# Nanobody mutations at the surface of a Sphingomonas 2OG-Fe(II) oxygenase

A site built largely from loops, with acidic and basic side chains scattered among nonpolar ones, poses a chemical problem. Covering nonpolar surface releases water, but covering a polar group costs energy unless the binder replaces its hydrogen bonds. Here a nanobody faces such a site on a 2OG-Fe(II) oxygenase from Sphingomonas.

Target sequence, possibly a single domain: MTGPLKRIPPYRVYRDFLPAGERAALLEWAIANEALFGAAGLGRAQKVDLTMRNSLNVRAKVAQPWRRVLRERFMAMLPEWTAAFGMAAFEVSVIEFDMIAYNDGAYYRRHSDLGPRNRHGGDPSLPGLPGDRLITAVYYFHNEPKGFEGGDLRLYPIARPGPRKAEAFADIPPEQNSLAVFPSWAPHEVLPVRCASGAFGDSRFAVNCWIRRARETPV

Starting nanobody: QVQLVESGGGLVQAGGSLRLSCAASGSGTYFLYMGWYRQAPGKQRELVAVINRNGRTEYADSVEGRSTISSDNAKNTVYLQLSSLKPEDTAVYYCNALLMDIGNPSDYEDYWGQGTQVTVSS

The predicted pose of the binder on its target:
Amino acid sequence: MTGPLKRIPPYRVYRDFLPAGERAALLEWAIANEALFGAAGLGRAQKVDLTMRNSLNVRAKVAQPWRRVLRERFMAMLPEWTAAFGMAAFEVSVIEFDMIAYNDGAYYRRHSDLGPRNRHGGDPSLPGLPGDRLITAVYYFHNEPKGFEGGDLRLYPIARPGPRKAEAFADIPPEQNSLAVFPSWAPHEVLPVRCASGAFGDSRFAVNCWIRRARETPV
Amino acid sequence: QVQLVESGGGLVQAGGSLRLSCAASGSGTYFLYMGWYRQAPGKQRELVAVINRNGRTEYADSVEGRSTISSDNAKNTVYLQLSSLKPEDTAVYYCNALLMDIGNPSDYEDYWGQGTQVTVSS
Repeated sequence: MTGPLKRIPPYRVYRDFLPAGERAALLEWAIANEALFGAAGLGRAQKVDLTMRNSLNVRAKVAQPWRRVLRERFMAMLPEWTAAFGMAAFEVSVIEFDMIAYNDGAYYRRHSDLGPRNRHGGDPSLPGLPGDRLITAVYYFHNEPKGFEGGDLRLYPIARPGPRKAEAFADIPPEQNSLAVFPSWAPHEVLPVRCASGAFGDSRFAVNCWIRRARETPV
Repeated sequence: QVQLVESGGGLVQAGGSLRLSCAASGSGTYFLYMGWYRQAPGKQRELVAVINRNGRTEYADSVEGRSTISSDNAKNTVYLQLSSLKPEDTAVYYCNALLMDIGNPSDYEDYWGQGTQVTVSS
């Protein structure tokens, strides 16, 4: 079957995405706020599942001034992304931002970004975030010199191959100051990270971003 | 050629303790997590405990408070101490590990041991 379900998802990569000063500010913020990072959870209960993922994300609700710069750039680029991914133009309800660190032995097994969290923000006791995730953007940054190995983003087709065929994929390395953009429906994983020092500042850092389409009110 | 070698199973009286161990063989392997599942007759395999390289652990409710999982990262070895054993802990215990090949880190996958019988008598 050669239909769109068997093709590698469309994606875009942008290098040198932020000015050097803004990239440095993100890194300084991450390192200064190590205490705010905790184990990343799964699903509505936010239960940590060590067999599925191992990473740290910012757990506390604190001011994150770097979000404004990313939001402004994403809004400007959105028409290019909707065209590239075959999406109709849409009204953005919210852009989620989640800063994540992958240190030694960190990974995230194959998933898409449309899971239960997408409907209710992951906490069933709280109102869900408005709208549905359509576009995922991942901004990569790290210390210099780079203190880790691995950590590629691997994108997969929706359809799994038959048992005798090798699975197609695309690997996107977490290059310094780069942005990877793809449809939120795309199956993907974060390949394992090795970080010999174990130092937090040597982590593979990223800001995961989800652009949500506003839901229309039923007539 | 990776193998998980389990040891420490056997017959024990209720209220007793056991220490299970599992080592991943094969040079150039790097565990991402290791842990234990169990399967009692007529039941589905269930997670018992897991530990990752950072020392974070997860336990099934049925053994929380009476089990301790630990690891020796340099040896790719995991240990499970079970105490206050009950007849309902009788099962085949399987070592499970997510292992990465250091020489080919994009090839990482789950491995399973052959299982070791734990029998708790009253």

All structures and mutational effects here come from computer prediction, not from measurement. Numbering is sequential along each chain, with no antibody scheme. Mutations are always in the binder, and each mutant is compared with the baseline, the best design so far.

## Y33R, P105S, Y108F and D110R

Predicted binding is greatly reduced, and no reliable pose emerges. In the starting design, Y33 (CDR1) hydrogen-bonds to target R109, while CDR3 supplies a salt bridge from D110 to that arginine and a hydrogen bond from Y108 to target E189. The new arginines could repel target R109, and phenylalanine lacks the hydroxyl for E189.

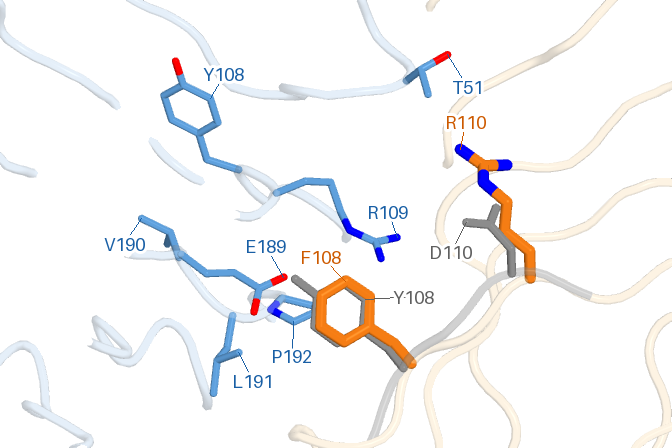
Y108F and D110R near target R109, E189 and P192, with old side chains gray, new ones orange and target residues blue. The close-ups each come from a single predicted structure, whose polar contacts are dashed; the text follows the consensus of the predictions, so the two can differ.

## T29I, N52T, E58Q and L98F

Computed binding goes up. In CDR2, Q58 keeps the glutamate's hydrogen bond to the backbone of target L50 without placing a negative charge beside target D49. T52 trades a hydrogen bond to target N54 for packing against it and L50. In CDR3, F98 lies against target Y107 and R109, as leucine did, while I29 makes no lasting contact. Relief of repulsion is plausible, but no mutation is isolated. All four enter the baseline.

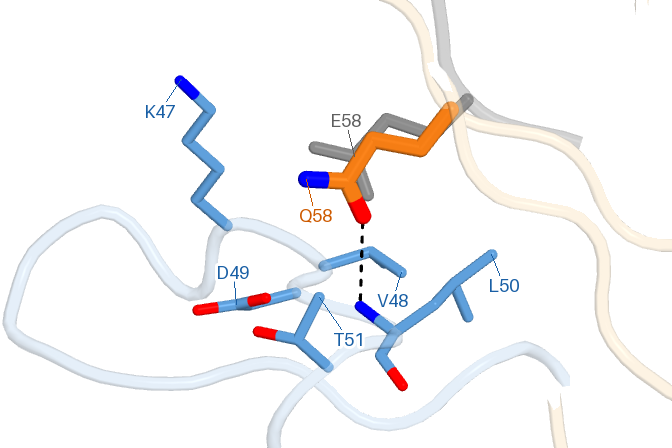
E58Q beside target D49 and L50.

## L32Y, V50H, M100Y and D110S

The calculation strongly disfavors this mutant and finds no dependable pose. Baseline L32 (CDR1) fits against target G105, Y107 and P192, and M100 (CDR3) against target R194. Tyrosines may be too bulky there, and serine gives up the salt bridge to target R109.

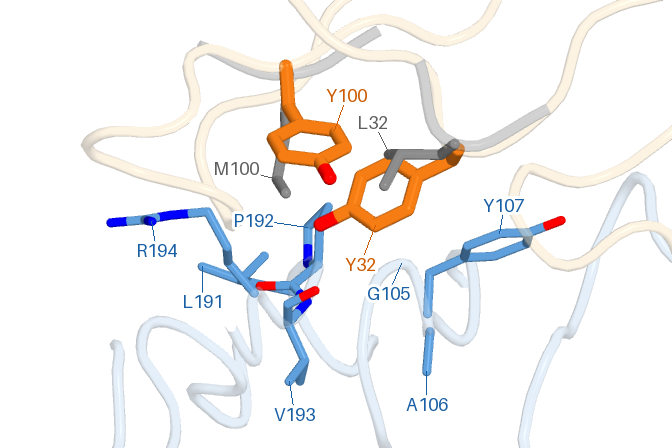
L32Y and M100Y laid onto the earlier pose, near target Y107, P192 and R194.

## R56S and Y108M

Predicted binding is much weaker, again without a trustworthy pose. R56 (CDR2) normally reaches across target A39 and L50 and hydrogen-bonds to target N54 and the S55 backbone. Serine is probably too short for this, and methionine cannot reproduce tyrosine's bond to target E189.

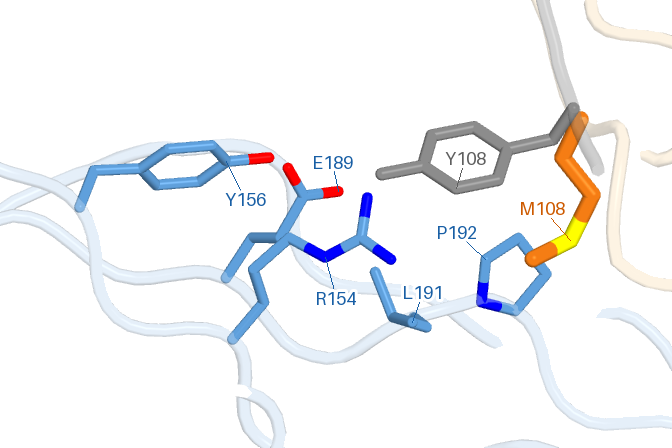
Y108M laid onto the earlier pose, near target E189, L191 and P192.

## L99I and S106A

These CDR3 mutations are expected to enhance affinity. Neither residue at 99 holds a target contact, and A106 only grazes target R154 and L191, where serine grazed L191. The salt bridge from binder R53 to target D104 actually disappears, so the contacts do not explain the gain. Both mutations join the baseline.

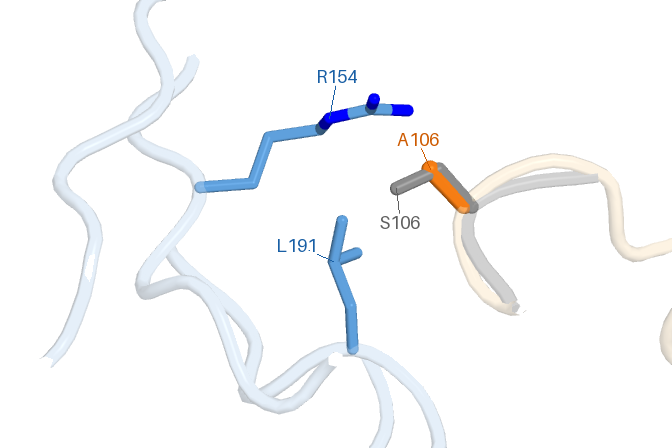
S106A near target R154 and L191.

## L32F, Q58R, F98Q and Y108K

Computed binding falls sharply, and the nanobody docks differently. F32 now meets target E91, S93 and A214, and Q98 meets target P130. Both sets of baseline contacts with target Y107 are gone. The new contacts belong to another pose, so they say little about what fits the original site.

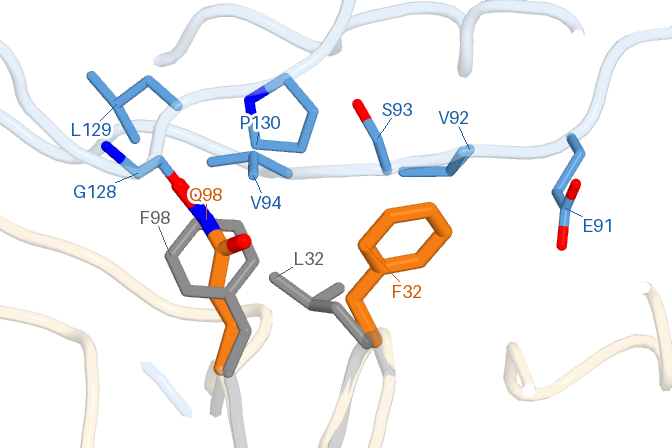
L32F and F98Q, with the old binder laid onto the new pose, near target E91, S93 and P130.

## Y30R, Y33R, I102L and P105S

Predicted binding is greatly reduced. R30 (CDR1) turns a hydrogen bond to target D104 into a salt bridge, but R33 puts positive charge beside target R109, formerly its hydrogen-bond partner. In CDR3, L102 barely reaches target R194, and S105 loses proline's packing on target E149 and G150. A new salt bridge does not guarantee a net gain.

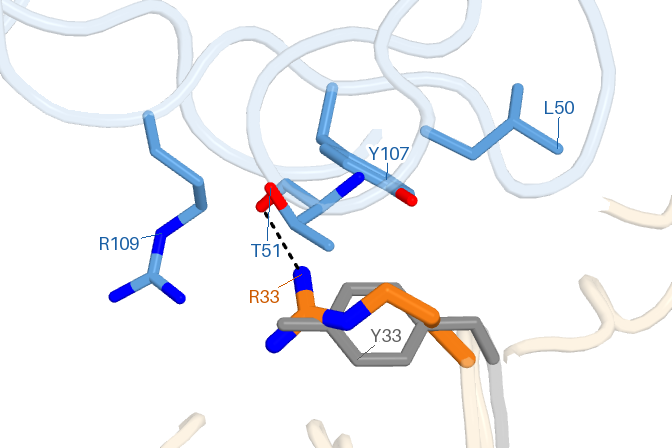
Y33R among target T51, Y107 and R109.

## Y30N and F98D

This pair is strongly disfavored by the calculation, which settles on no convincing pose. Asparagine may not reach target D104 as Y30 does. Aspartate might seem a match for target R109, but it sacrifices the ring that packs against both that arginine and target Y107.

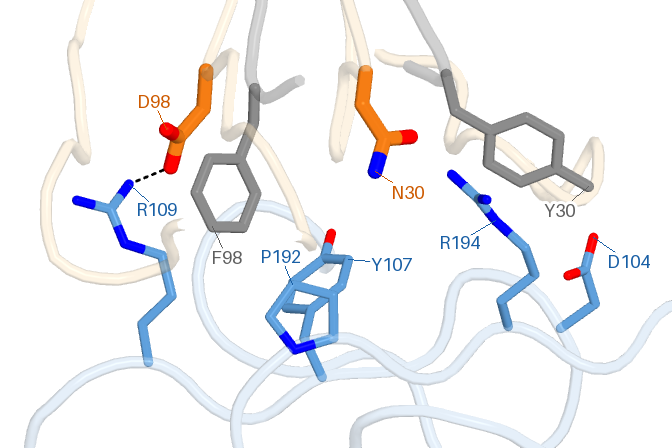
F98D and Y30N near target D104, Y107 and R109.

## Y108W

Predicted binding is far weaker with this single mutation. Tryptophan still covers target E189 and P192, but loses tyrosine's hydrogen bonds to target R154 and E189 and its packing on L191. Binder P105 also leaves target E149 and G150. The position appears to need tyrosine's shape and hydroxyl, consistent with the poor predictions for the earlier mutants that replace it.

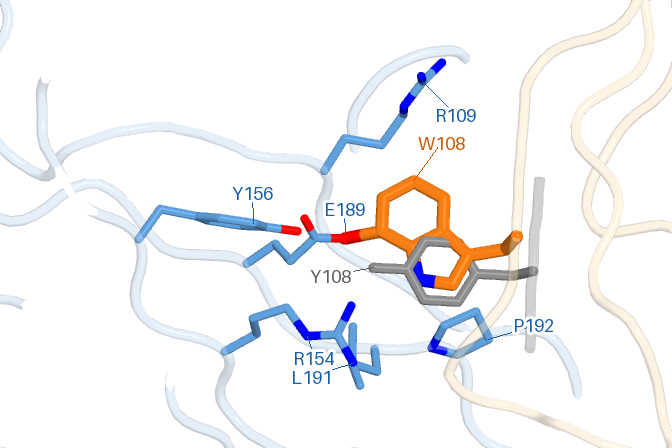
Y108W near target R154, E189, L191 and P192.

## F98M

Computed binding goes down. Methionine touches the same target residues, Y107 and R109, although binder Y108 loses its packing on target L191 and binder P105 its packing on target E149. A flat, rigid ring probably suits the neighboring aromatic and guanidinium groups better than a flexible chain does.

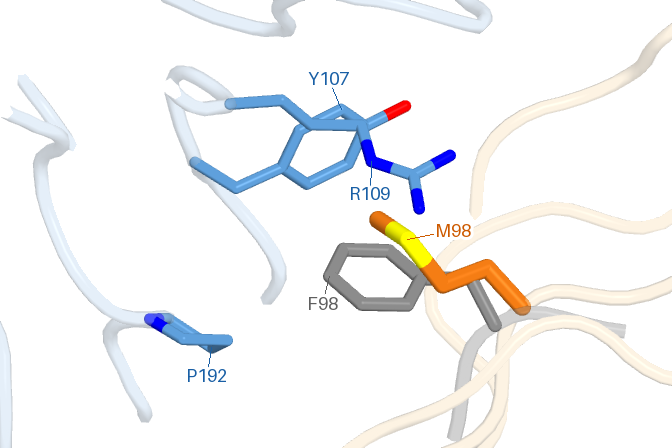
F98M beside target Y107 and R109.

## E109G

Predicted binding is improved. Neither glutamate nor glycine at this CDR3 position steadily touches the target, and the only new contact is binder T52 packing on target N54. Glycine might let the loop settle between binder Y108 and D110, but the contacts offer no clear explanation. E109G is carried forward.

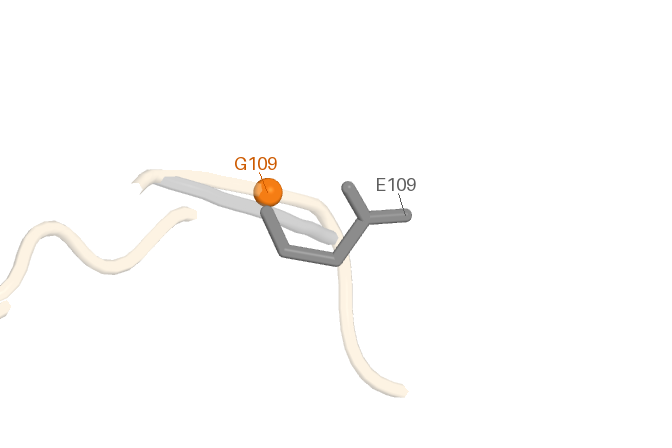
E109G, with no target residue close enough to be drawn.

## Y33W, T52N, Q58E and P105V

This combination is expected to reduce affinity substantially. W33 keeps its contacts with target T51 and Y107 but loses the hydrogen bond to target R109. N52 and E58 restore the starting residues, bringing back the like charge beside target D49. V105 touches target E149 but no longer G150. Any of these could contribute.

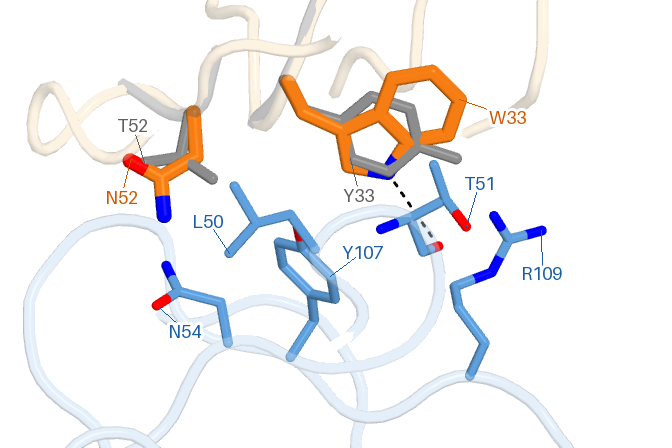
Y33W and T52N near target L50, N54, Y107 and R109.

## T57I and M100F

Computed binding drops steeply. Position 57 (CDR2) only brushes target L50 with either side chain. M100 spans target P192 and R194, whereas F100 keeps only P192, and binder I102 also loses R194. Methionine's flexibility may suit this spot better than a ring, which would fit the earlier mutant containing M100Y, though neither mutation is tested alone.

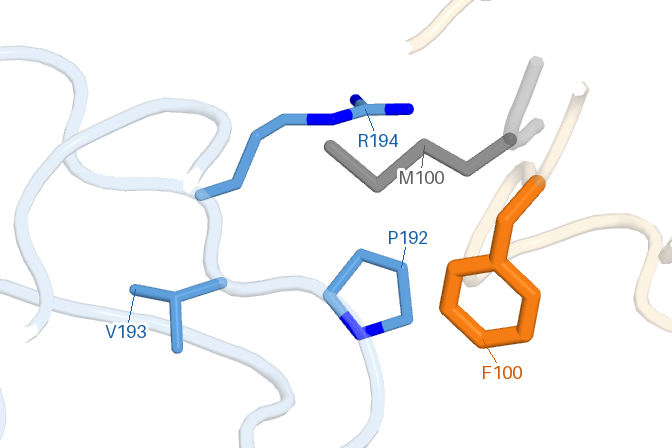
M100F near target P192 and R194.

## R56S and I102M

Predicted binding is much weaker, and the pose changes. R56 no longer lies along target A39, L50 and N54, and its replacement just grazes target W185. Position 102 moves from target R194 to P116. Both mutants containing R56S lose the baseline pose, suggesting an anchoring role for arginine, but each carries a second mutation.

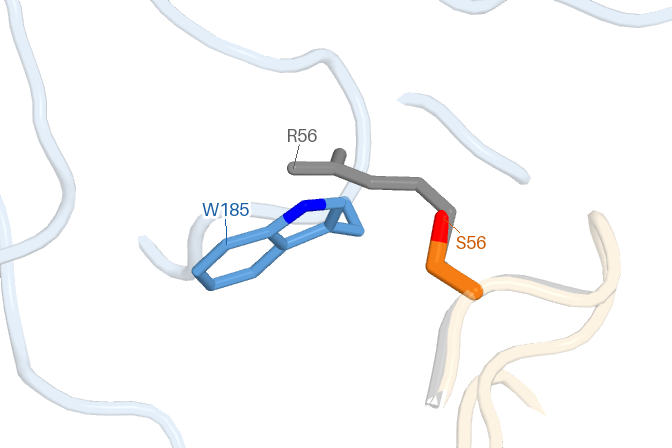
R56S near target W185, with the old binder laid onto the new pose.

## Y30F, L32I, Y33V and Y108L

The calculation heavily disfavors this set. F30, V33 and L108 retain some packing but lose the tyrosine hydrogen bonds to target D104, R109 and E189, respectively. I32 loses contact with target G105. Nonpolar contact alone seems a poor substitute beside these charged groups.

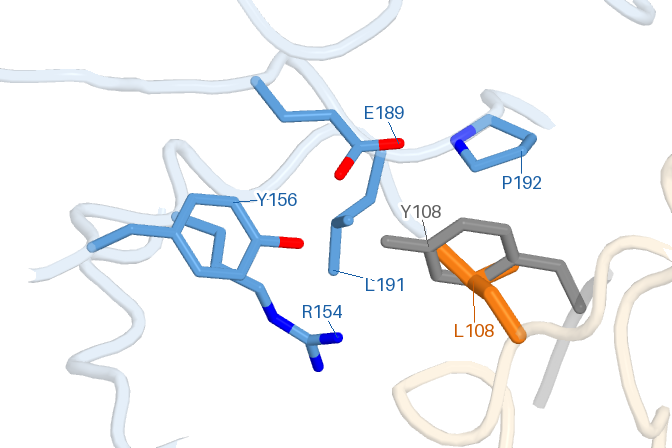
Y108L near target E189, L191 and P192.

## F98G, I102T, Y108A and D110Y

Predicted binding is greatly reduced. G98 and T102 make no lasting target contact, A108 keeps only target P192, and Y110 rests against target R109 without a salt bridge. Binder Y37 and V50 gain packing on target T51 and L50, apparently too little to compensate.

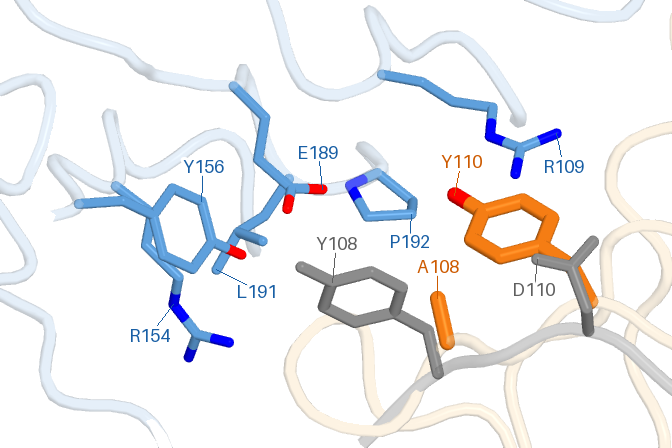
Y108A and D110Y near target R109, E189 and P192.

## What this target wants from a binder

The best design carries T29I, N52T, E58Q, L98F, L99I, S106A and E109G. Its predicted binding is far stronger than that of the starting nanobody, and its interface is modelled with confidence.

Final nanobody: QVQLVESGGGLVQAGGSLRLSCAASGSGIYFLYMGWYRQAPGKQRELVAVITRNGRTQYADSVEGRSTISSDNAKNTVYLQLSSLKPEDTAVYYCNAFIMDIGNPADYGDYWGQGTQVTVSS

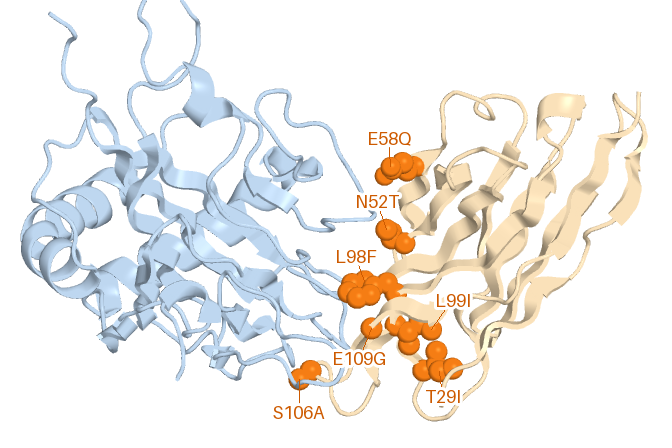
The final complex, with the target pale blue, the binder pale orange and side chains that differ from the start as orange spheres.

The predictions favor side chains that both pack and hydrogen-bond: binder Y30 at target D104, Y33 at target T51, Y107 and R109, and Y108 at target E189, L191 and P192. They also favor an aromatic ring at binder 98, against target Y107 and R109, and an acid at binder 110 to pair with that arginine. Single mutations directly support Y108 and F98, as well as glycine outside the interface at binder 109. The other preferences are inferred from combinations.

Nonpolar binder residues L32, M100, I102 and P105 cover the surface around target P192, R194 and E149. Near target L50 and N54, the favored CDR2 has a small T52, a long R56 and a neutral Q58.

The calculations argue against like charges beside target D49 or R109, rings at binder 32 or 100, shortening binder R56, and replacing the interface tyrosines, even with other aromatic residues.